# Minibinder design against a Lactobacillaceae MIP18 family-like protein

The target was a MIP18 family-like domain-containing protein from Lactobacillaceae. Its binding site consisted mostly of loops, which presented a mix of aromatic, aliphatic and acidic side chains along with exposed backbone. Every structure and outcome here was predicted computationally, and binding was never measured.

Target sequence: MDVAMTKQAALTRKETITQGYTALKTVIDPEIGIDLVNLGLIYDLEPQVSGVCVVTMTLTVMGCPLTDYLYTQISEALLTVDEISRVEINLVWDPIWTIDRISDEAKMELGI

Starting binder sequence: PSPEFLEMIKNMNILELKQLIQYINNQVLRILVIFGRIRKAAAKILDKLGVSDKEKKKILKKIDKVLNKIHDYAAKKAYELEKEIRKEIEKRQ

A model of the two together, with the target as the first chain:
């Protein structure tokens, strides 16, 4: 395998991940008013060669209308990325989410 | 934490205990959101009353002092509850 081709594939995957996080910054938690990335709810994005993107994330409150809304918004946001054709959500509770996972930018906006 | 709380967490499984920590942290976050809204509302009222920028800053600082005391109390209580929940999780491992 050509090392230059392997490096290009890794750079393309990194660009897809960066675009995915940028897209997810448009998904706002309607109760908190902060996007899911800055809230620290998105643990990982795994775009695959197949076009599937696996989102590993958590939720601090489980409720049917809000949960369905967020899943739809996450999927719609990620599908704007050319390399992503399908979204799968991996809901986890490890690591345990706490306020410390909120970004410094969002903490400043909240006044903390 | 109350004896009732300690008994409750003993009857919860590990998944429920982790979710409870996340819920407690979310409740503290909700308090911060409410405080931000209160502060914004106070700033709007002071603007409508024609208060000088110097006097506005002074009043908002006093409001922040009160809100910070309430937040510190809530955060301290949340930390105490989280500590007990983490102890319970640790016992089972």
């Amino acid at each position: 395998m050509d090392v230059a081709m392997t490096k290009q594939a890794a750079l393309t995957r990194k660009e897809t991940i960066t675009q995915g996080y940028t897209a997810l910054k448009t998904v706002i938690d309607p109760e908190i008013g902060i996007d899911l990335v800055n809230l620290g709810l998105i643990y990982d994005l795994e775009p695959q060669v197949s076009g599937v993107c696996v989102v590993t994330m958590t939720l601090t409150v489980m409720g049917c209308p809000l949960t369905d809304y967020l899943y739809t918004q996450i999927s719609e946001a990620l599908l704007t990325v050319d390399e992503i054709s399908r979204v799968e959500i991996n809901l986890v509770w490890d690591p345990i989410w706490t306020i410390d996972r909120i970004s410094d930018e969002a903490k400043m906006e909240l006044g903390i | 934490p109350s004896p009732e709380f300690l008994e409750m967490i003993k009857n919860m499984n590990i998944l429920e205990l982790k979710q409870l920590i996340q819920y407690i942290n979310n409740q503290v976050l909700r308090i911060l959101v409410i405080f931000g809204r209160i502060r914004k509302a106070a700033a709007k009222i002071l603007d409508k009353l024609g208060v000088s920028d110097k006097e506005k800053k002074k009043i908002l600082k006093k409001i922040d002092k009160v809100l910070n005391k309430i937040h510190d109390y809530a955060a301290k209580k949340a930390y105490e509850l989280e500590k007990e929940i983490r102890k319970e999780i640790e016992k089972r491992q």

The 93-residue minibinder met the site mainly through helix 2, which ran from target W93 and D94, past W97 and T60, to E31, I32 and I112. Each design was made from the best one so far, called the parent, and compared with it. Mutations always refer to the binder, and were carried forward only where stated.

## The surface around target W97 and T98

The first design carried N25D. Binder N25, on helix 2, had rested against target W97 and T98 and hydrogen-bonded to the backbone of I99. The result was a large predicted loss, and the binder could not be placed reliably. Aspartate has nearly the shape of asparagine but cannot donate a hydrogen bond, and its charge was probably costly against this partly nonpolar surface.

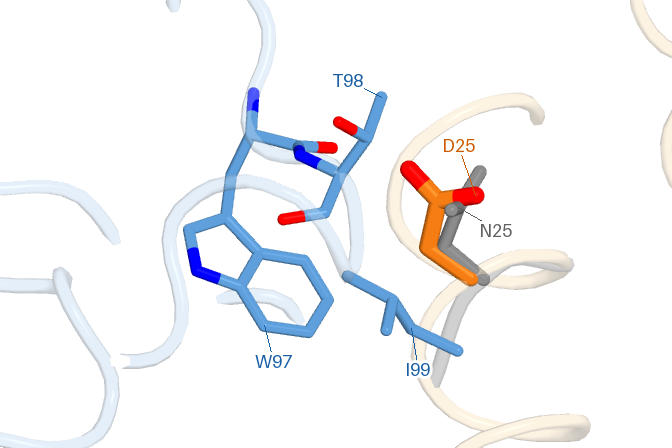
N25D laid onto the parent's pose, with the old side chain in gray, the new one in orange and target W97, T98 and I99 in blue. In every panel, a dashed line is a polar contact in that particular model; the description keeps to bonds found in a majority of the models.

Q22L replaced a helix 2 glutamine that hydrogen-bonded to target T58 and to the backbone of L59 and W97, while touching T60 and W97. A large predicted loss followed, with no dependable binding pose. Leucine is similar in bulk but has no polar group, so it likely left the glutamine's partners unsatisfied.

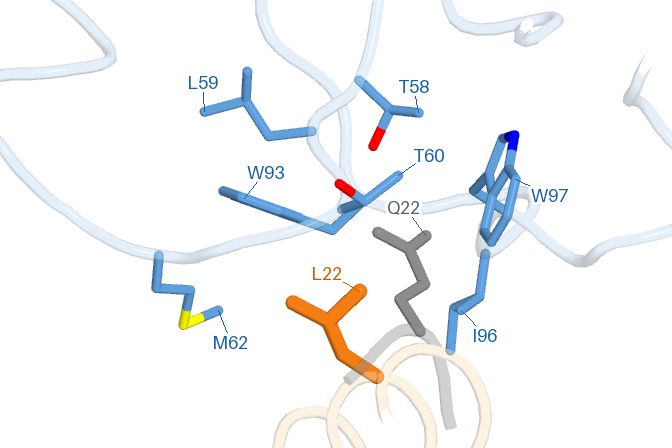
Q22L beside target T58, L59, T60 and W97.

On helix 3, E82A shortened a glutamate that only grazed target T98. This gave a predicted loss, and the binder's placement became uncertain. So faint an original contact did not explain the result.

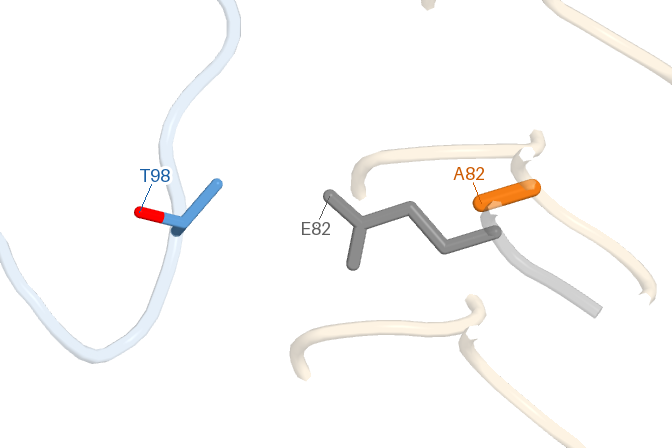
E82A with target T98.

Q22W and R86H were made together. Binder Q22 had bonded to target T58, L59 and W97, whereas R86 on helix 3 merely brushed target I96 and T98. The pair produced a large predicted loss and no trustworthy complex. Tryptophan was plausibly too bulky for the glutamine's polar niche, although a contribution from R86H could not be excluded.

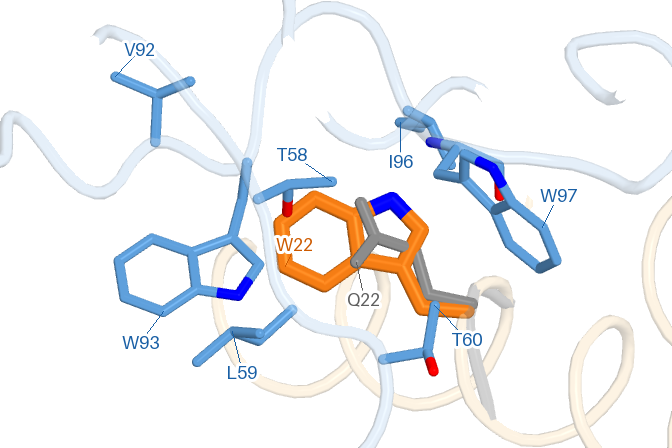
Q22W laid onto the parent's pose, near target T58, L59, T60, W93 and W97.

L29M changed the helix 2 leucine that sat against a hydrophobic patch of target I32, W97, I99 and I102. The predicted loss was large, and the pose was too uncertain to assign contacts. Methionine is also nonpolar, but its flexible, unbranched chain may have filled the patch less snugly.

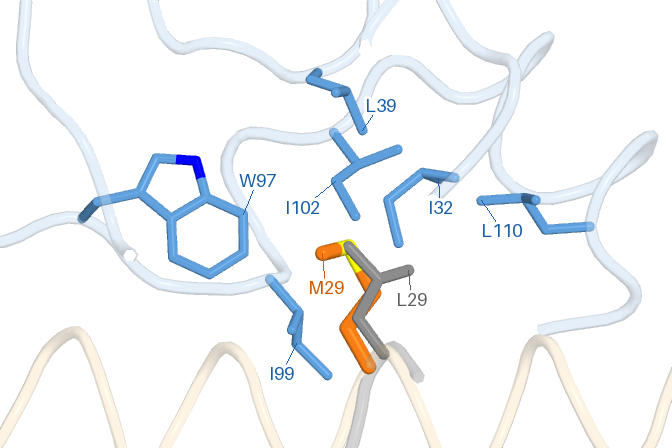
L29M among target I32, W97, I99 and I102.

L29F put an aromatic ring in place of the same leucine, facing target I32, W97, I99 and I102. It brought a predicted loss, less severe than with methionine, and again no reliable pose. Taken together, the two designs suggested that leucine's compact, branched shape mattered beyond its hydrophobicity.

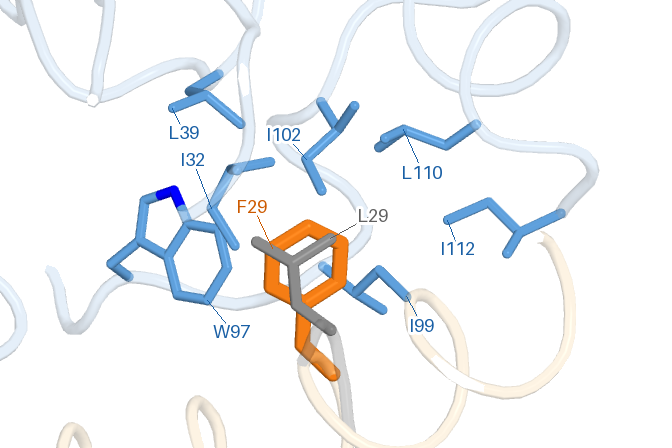
L29F with target I32, L39, W97, I99 and I102.

Q22N removed one methylene from the glutamine that reached target T58 and the backbone of L59 and W97. The design showed a predicted loss, and its binding mode was unresolved. The amide survived, but the shorter side chain probably could not carry it to the same partners.

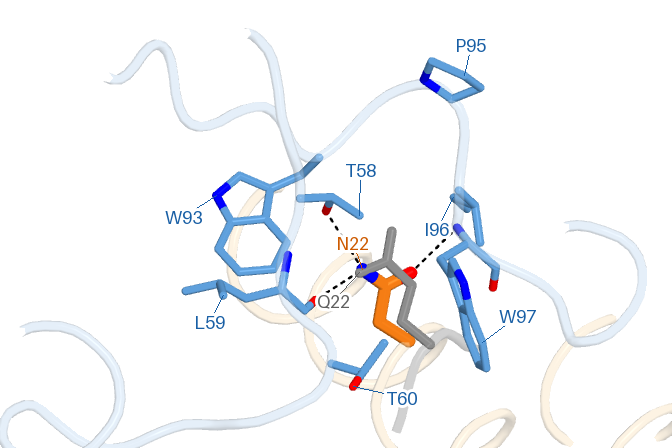
Q22N facing target T58, L59, T60 and W97.

## The loops at target I32 and T60

N26Y enlarged a helix 2 asparagine that leaned on target T60 and hydrogen-bonded to it. This gave a large predicted gain, and the design became the parent. Binder Y26 hydrogen-bonded to target D29 and packed against D29, I32, T60 and V61. Tyrosine seemed to suit this mixed surface, with its ring covering nonpolar groups on both loops and its hydroxyl meeting the aspartate.

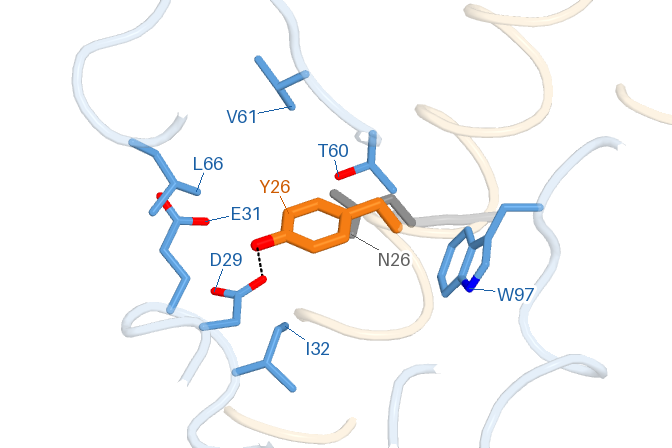
N26Y with target D29, I32, T60 and V61.

The next design combined Y26F with R30V, removing both the hydroxyl that bonded to target D29 and a helix 2 arginine that formed a salt bridge with target E31. The outcome was a large predicted loss. Binder F26 lay against target I32, T60 and W97, while V30 hardly reached target E31 and I32. Binder N25 also lost its contacts with target W97, T98 and I99. Leaving both acidic residues without their partners was the likely cause, but the effects of the mutations could not be separated.

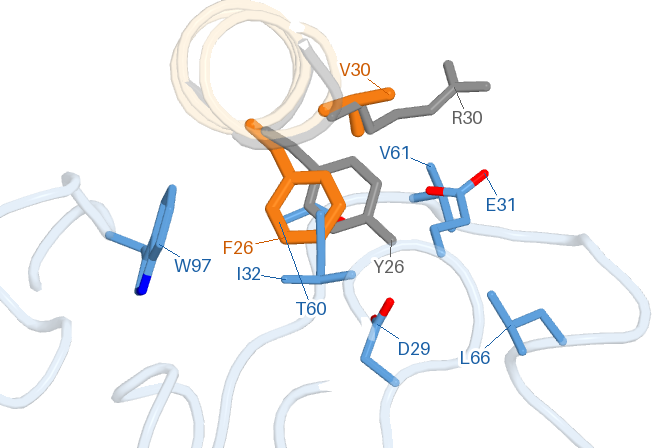
Y26F and R30V near target D29, E31, I32, T60 and W97.

Q22V replaced the glutamine that, in this parent, touched target W93 and W97 and still bonded to T58, L59 and W97. A predicted loss resulted. Valine made contact with target T60, W93 and W97 but formed no hydrogen bonds. Elsewhere, binder K18 stopped packing against target W93, and binder Y26 against target D29. As with leucine, nonpolar contact apparently could not stand in for a well-placed amide.

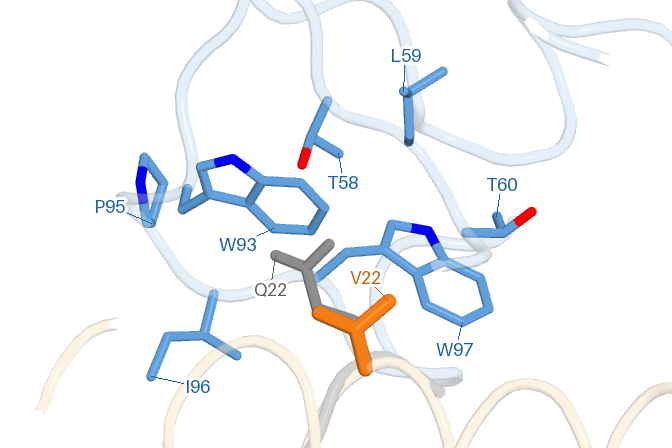
Q22V beside target T58, T60, W93 and W97.

## The loop from target W93 toward D100

I21A trimmed a helix 2 isoleucine that lay against target I96. It caused a large predicted loss. Alanine still touched I96, and binder Q22 and R86 now packed there too. However, the salt bridge from binder K18 to target D94 disappeared, as did the bond from binder N25 to the target I99 backbone and the packing of binder Y26 against target D29. Isoleucine may have acted as a spacer that held the helix in position for those interactions.

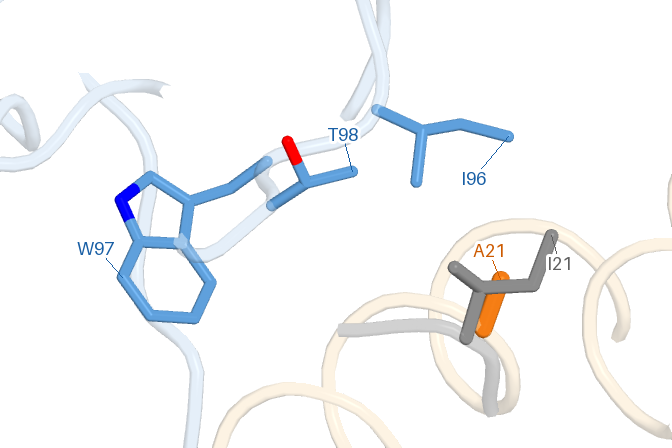
I21A with target I96, W97 and T98.

K18E reversed the charge of a helix 2 lysine that stretched along target W93, D94 and I96 and formed a salt bridge with D94. The prediction was a large loss, with no settled position for the binder. Glutamate presumably turned an attraction to target D94 into repulsion.

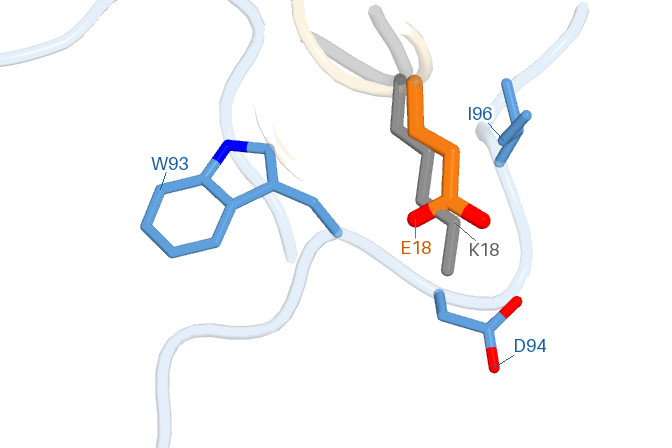
K18E next to target W93, D94 and I96.

N25F was paired with Y79R. Binder N25 had touched target W97 and T98 and bonded to the I99 backbone, while Y79 on helix 3 had no consistent target contact. Together they yielded a predicted gain, and both were carried forward. Binder F25 covered target W97, T98 and I99, and binder R79 formed a salt bridge with target D100. Either the ring's packing or the new charge pair could have helped, and neither was tested alone. The backbone bond at position 25 was dispensable in this setting, which pointed to charge as the likelier problem with N25D.

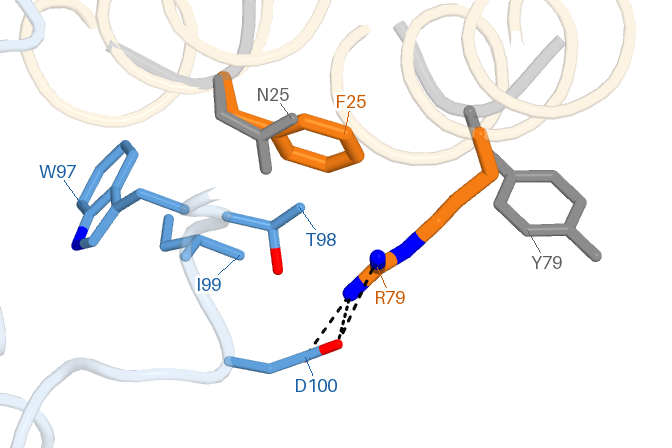
N25F and Y79R with target W97, T98, I99 and D100.

## The rim at target D100, E31 and the C-terminus

H71R and R79K both lay on helix 3, where H71 skimmed target I112 and R79 paired with target D100. The prediction was essentially unchanged, so the parent was retained. Binder R71 hydrogen-bonded to the backbone of target G111, K79 kept the salt bridge, and binder R30 added packing against target E31. Lysine appeared adequate at position 79, and the extra contacts brought no net benefit, though opposing effects could have cancelled.

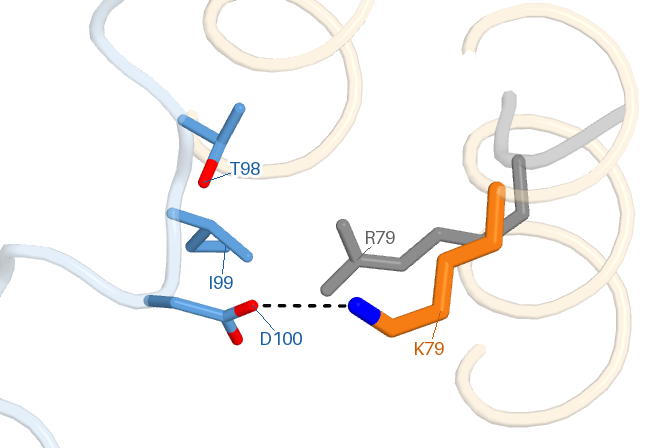
R79K near target T98, I99 and D100.

R30K exchanged the arginine that paired with target E31 for another basic residue. Neither a gain nor a loss was predicted, and the parent kept R30. Lysine formed the same salt bridge, suggesting that positive charge mattered more here than the group that carried it.

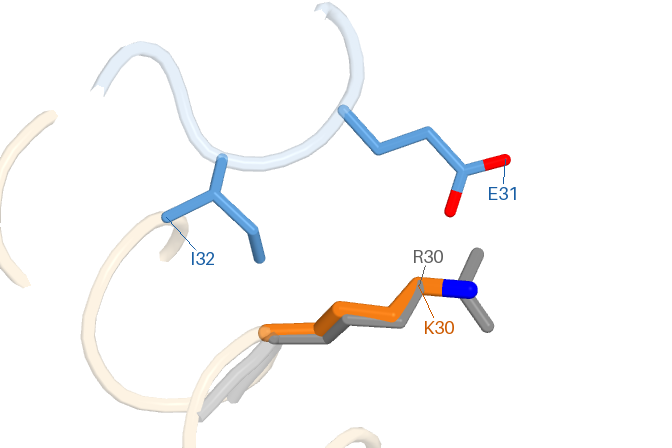
R30K beside target E31 and I32.

Q22R came with R37E. Binder Q22 had bonded to target T58 and the backbone of L59 and W97, while R37, farther along helix 2, made only glancing contact with target E31. This design suffered a large predicted loss and could not be positioned with confidence. Arginine may have been too long for the glutamine's niche, and the new glutamate may have repelled target E31. The share of each remained unknown.

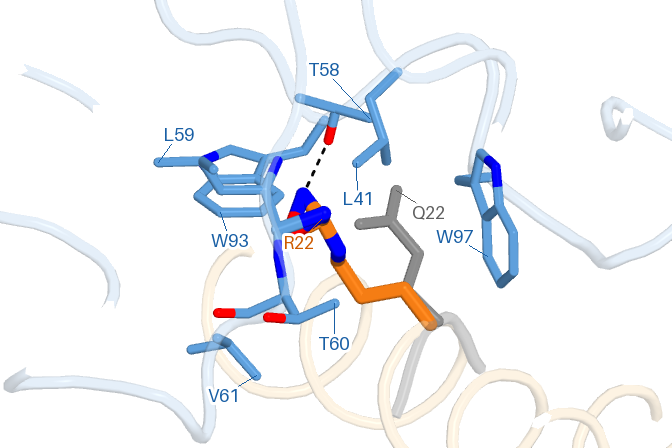
Q22R among target T58, L59, T60, W93 and W97.

G36A added a methyl group to a helix 2 glycine that had no lasting contact with the target. A predicted gain followed, and the mutation was kept. Alanine only just reached target E109. Meanwhile, binder V28 picked up packing against target I99, and binder L29 lost its contact with target I102. These small shifts did not clearly explain the gain. Alanine favors helices more than glycine does, so it may have steadied helix 2.

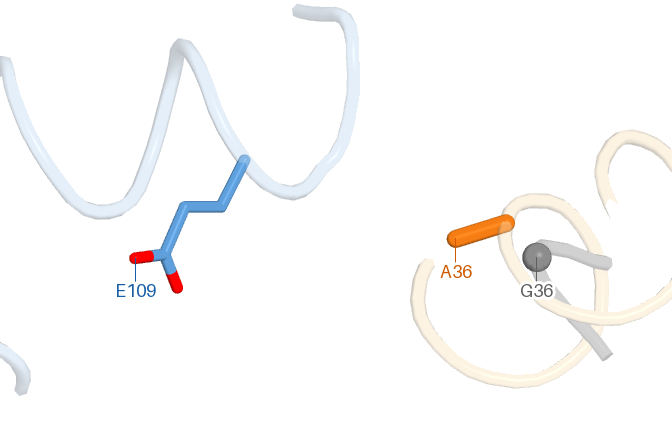
G36A with target E109.

## The whole interface

The best design carried N25F, Y79R, N26Y and G36A. It showed a large predicted gain over the starting binder, and its interface was modelled with confidence.

Final binder sequence: PSPEFLEMIKNMNILELKQLIQYIFYQVLRILVIFARIRKAAAKILDKLGVSDKEKKKILKKIDKVLNKIHDYAAKKARELEKEIRKEIEKRQ

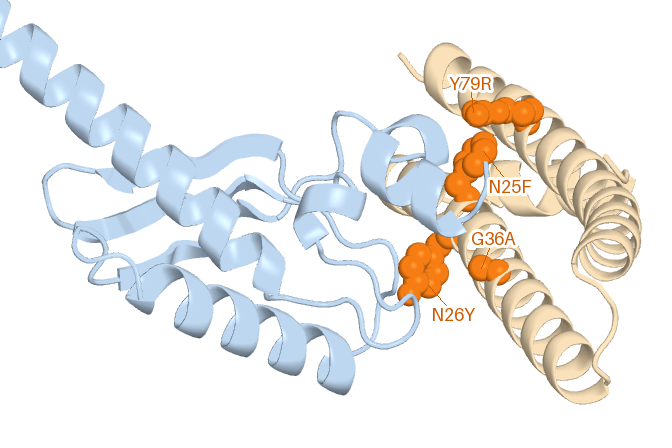
The final complex, with the target in pale blue, the binder in pale orange and the side chains that differ from the start as orange spheres.

The predictions favored an interface carried by binder helix 2, with specific side chains at its center. Position 22 called for glutamine, whose amide reached target T58 and the backbone of L59 and W97. Position 26 did best with tyrosine, which covered target I32, T60 and V61 while bonding to D29. Leucine was preferred at 29, against target I32, W97 and I99, and the bulk of isoleucine at 21, against target I96. Phenylalanine at 25 was favored in combination with R79. Binder L15, Q19, V28, L32 and V33 supplied further packing but were never varied.

Around that center, the predictions favored basic side chains opposite the target's acids: binder K18 at target D94, and arginine or lysine at binder positions 30 and 79, facing target E31 and D100. Alanine was preferred to glycine at 36. They argued against acidic residues at binder positions 18 and 25, replacing Q22, shrinking I21 to alanine, swapping L29 for methionine or phenylalanine, and removing the Y26 hydroxyl together with the R30 charge. They also disfavored E82A, so a residue that scarcely contacted the target was not necessarily free to change.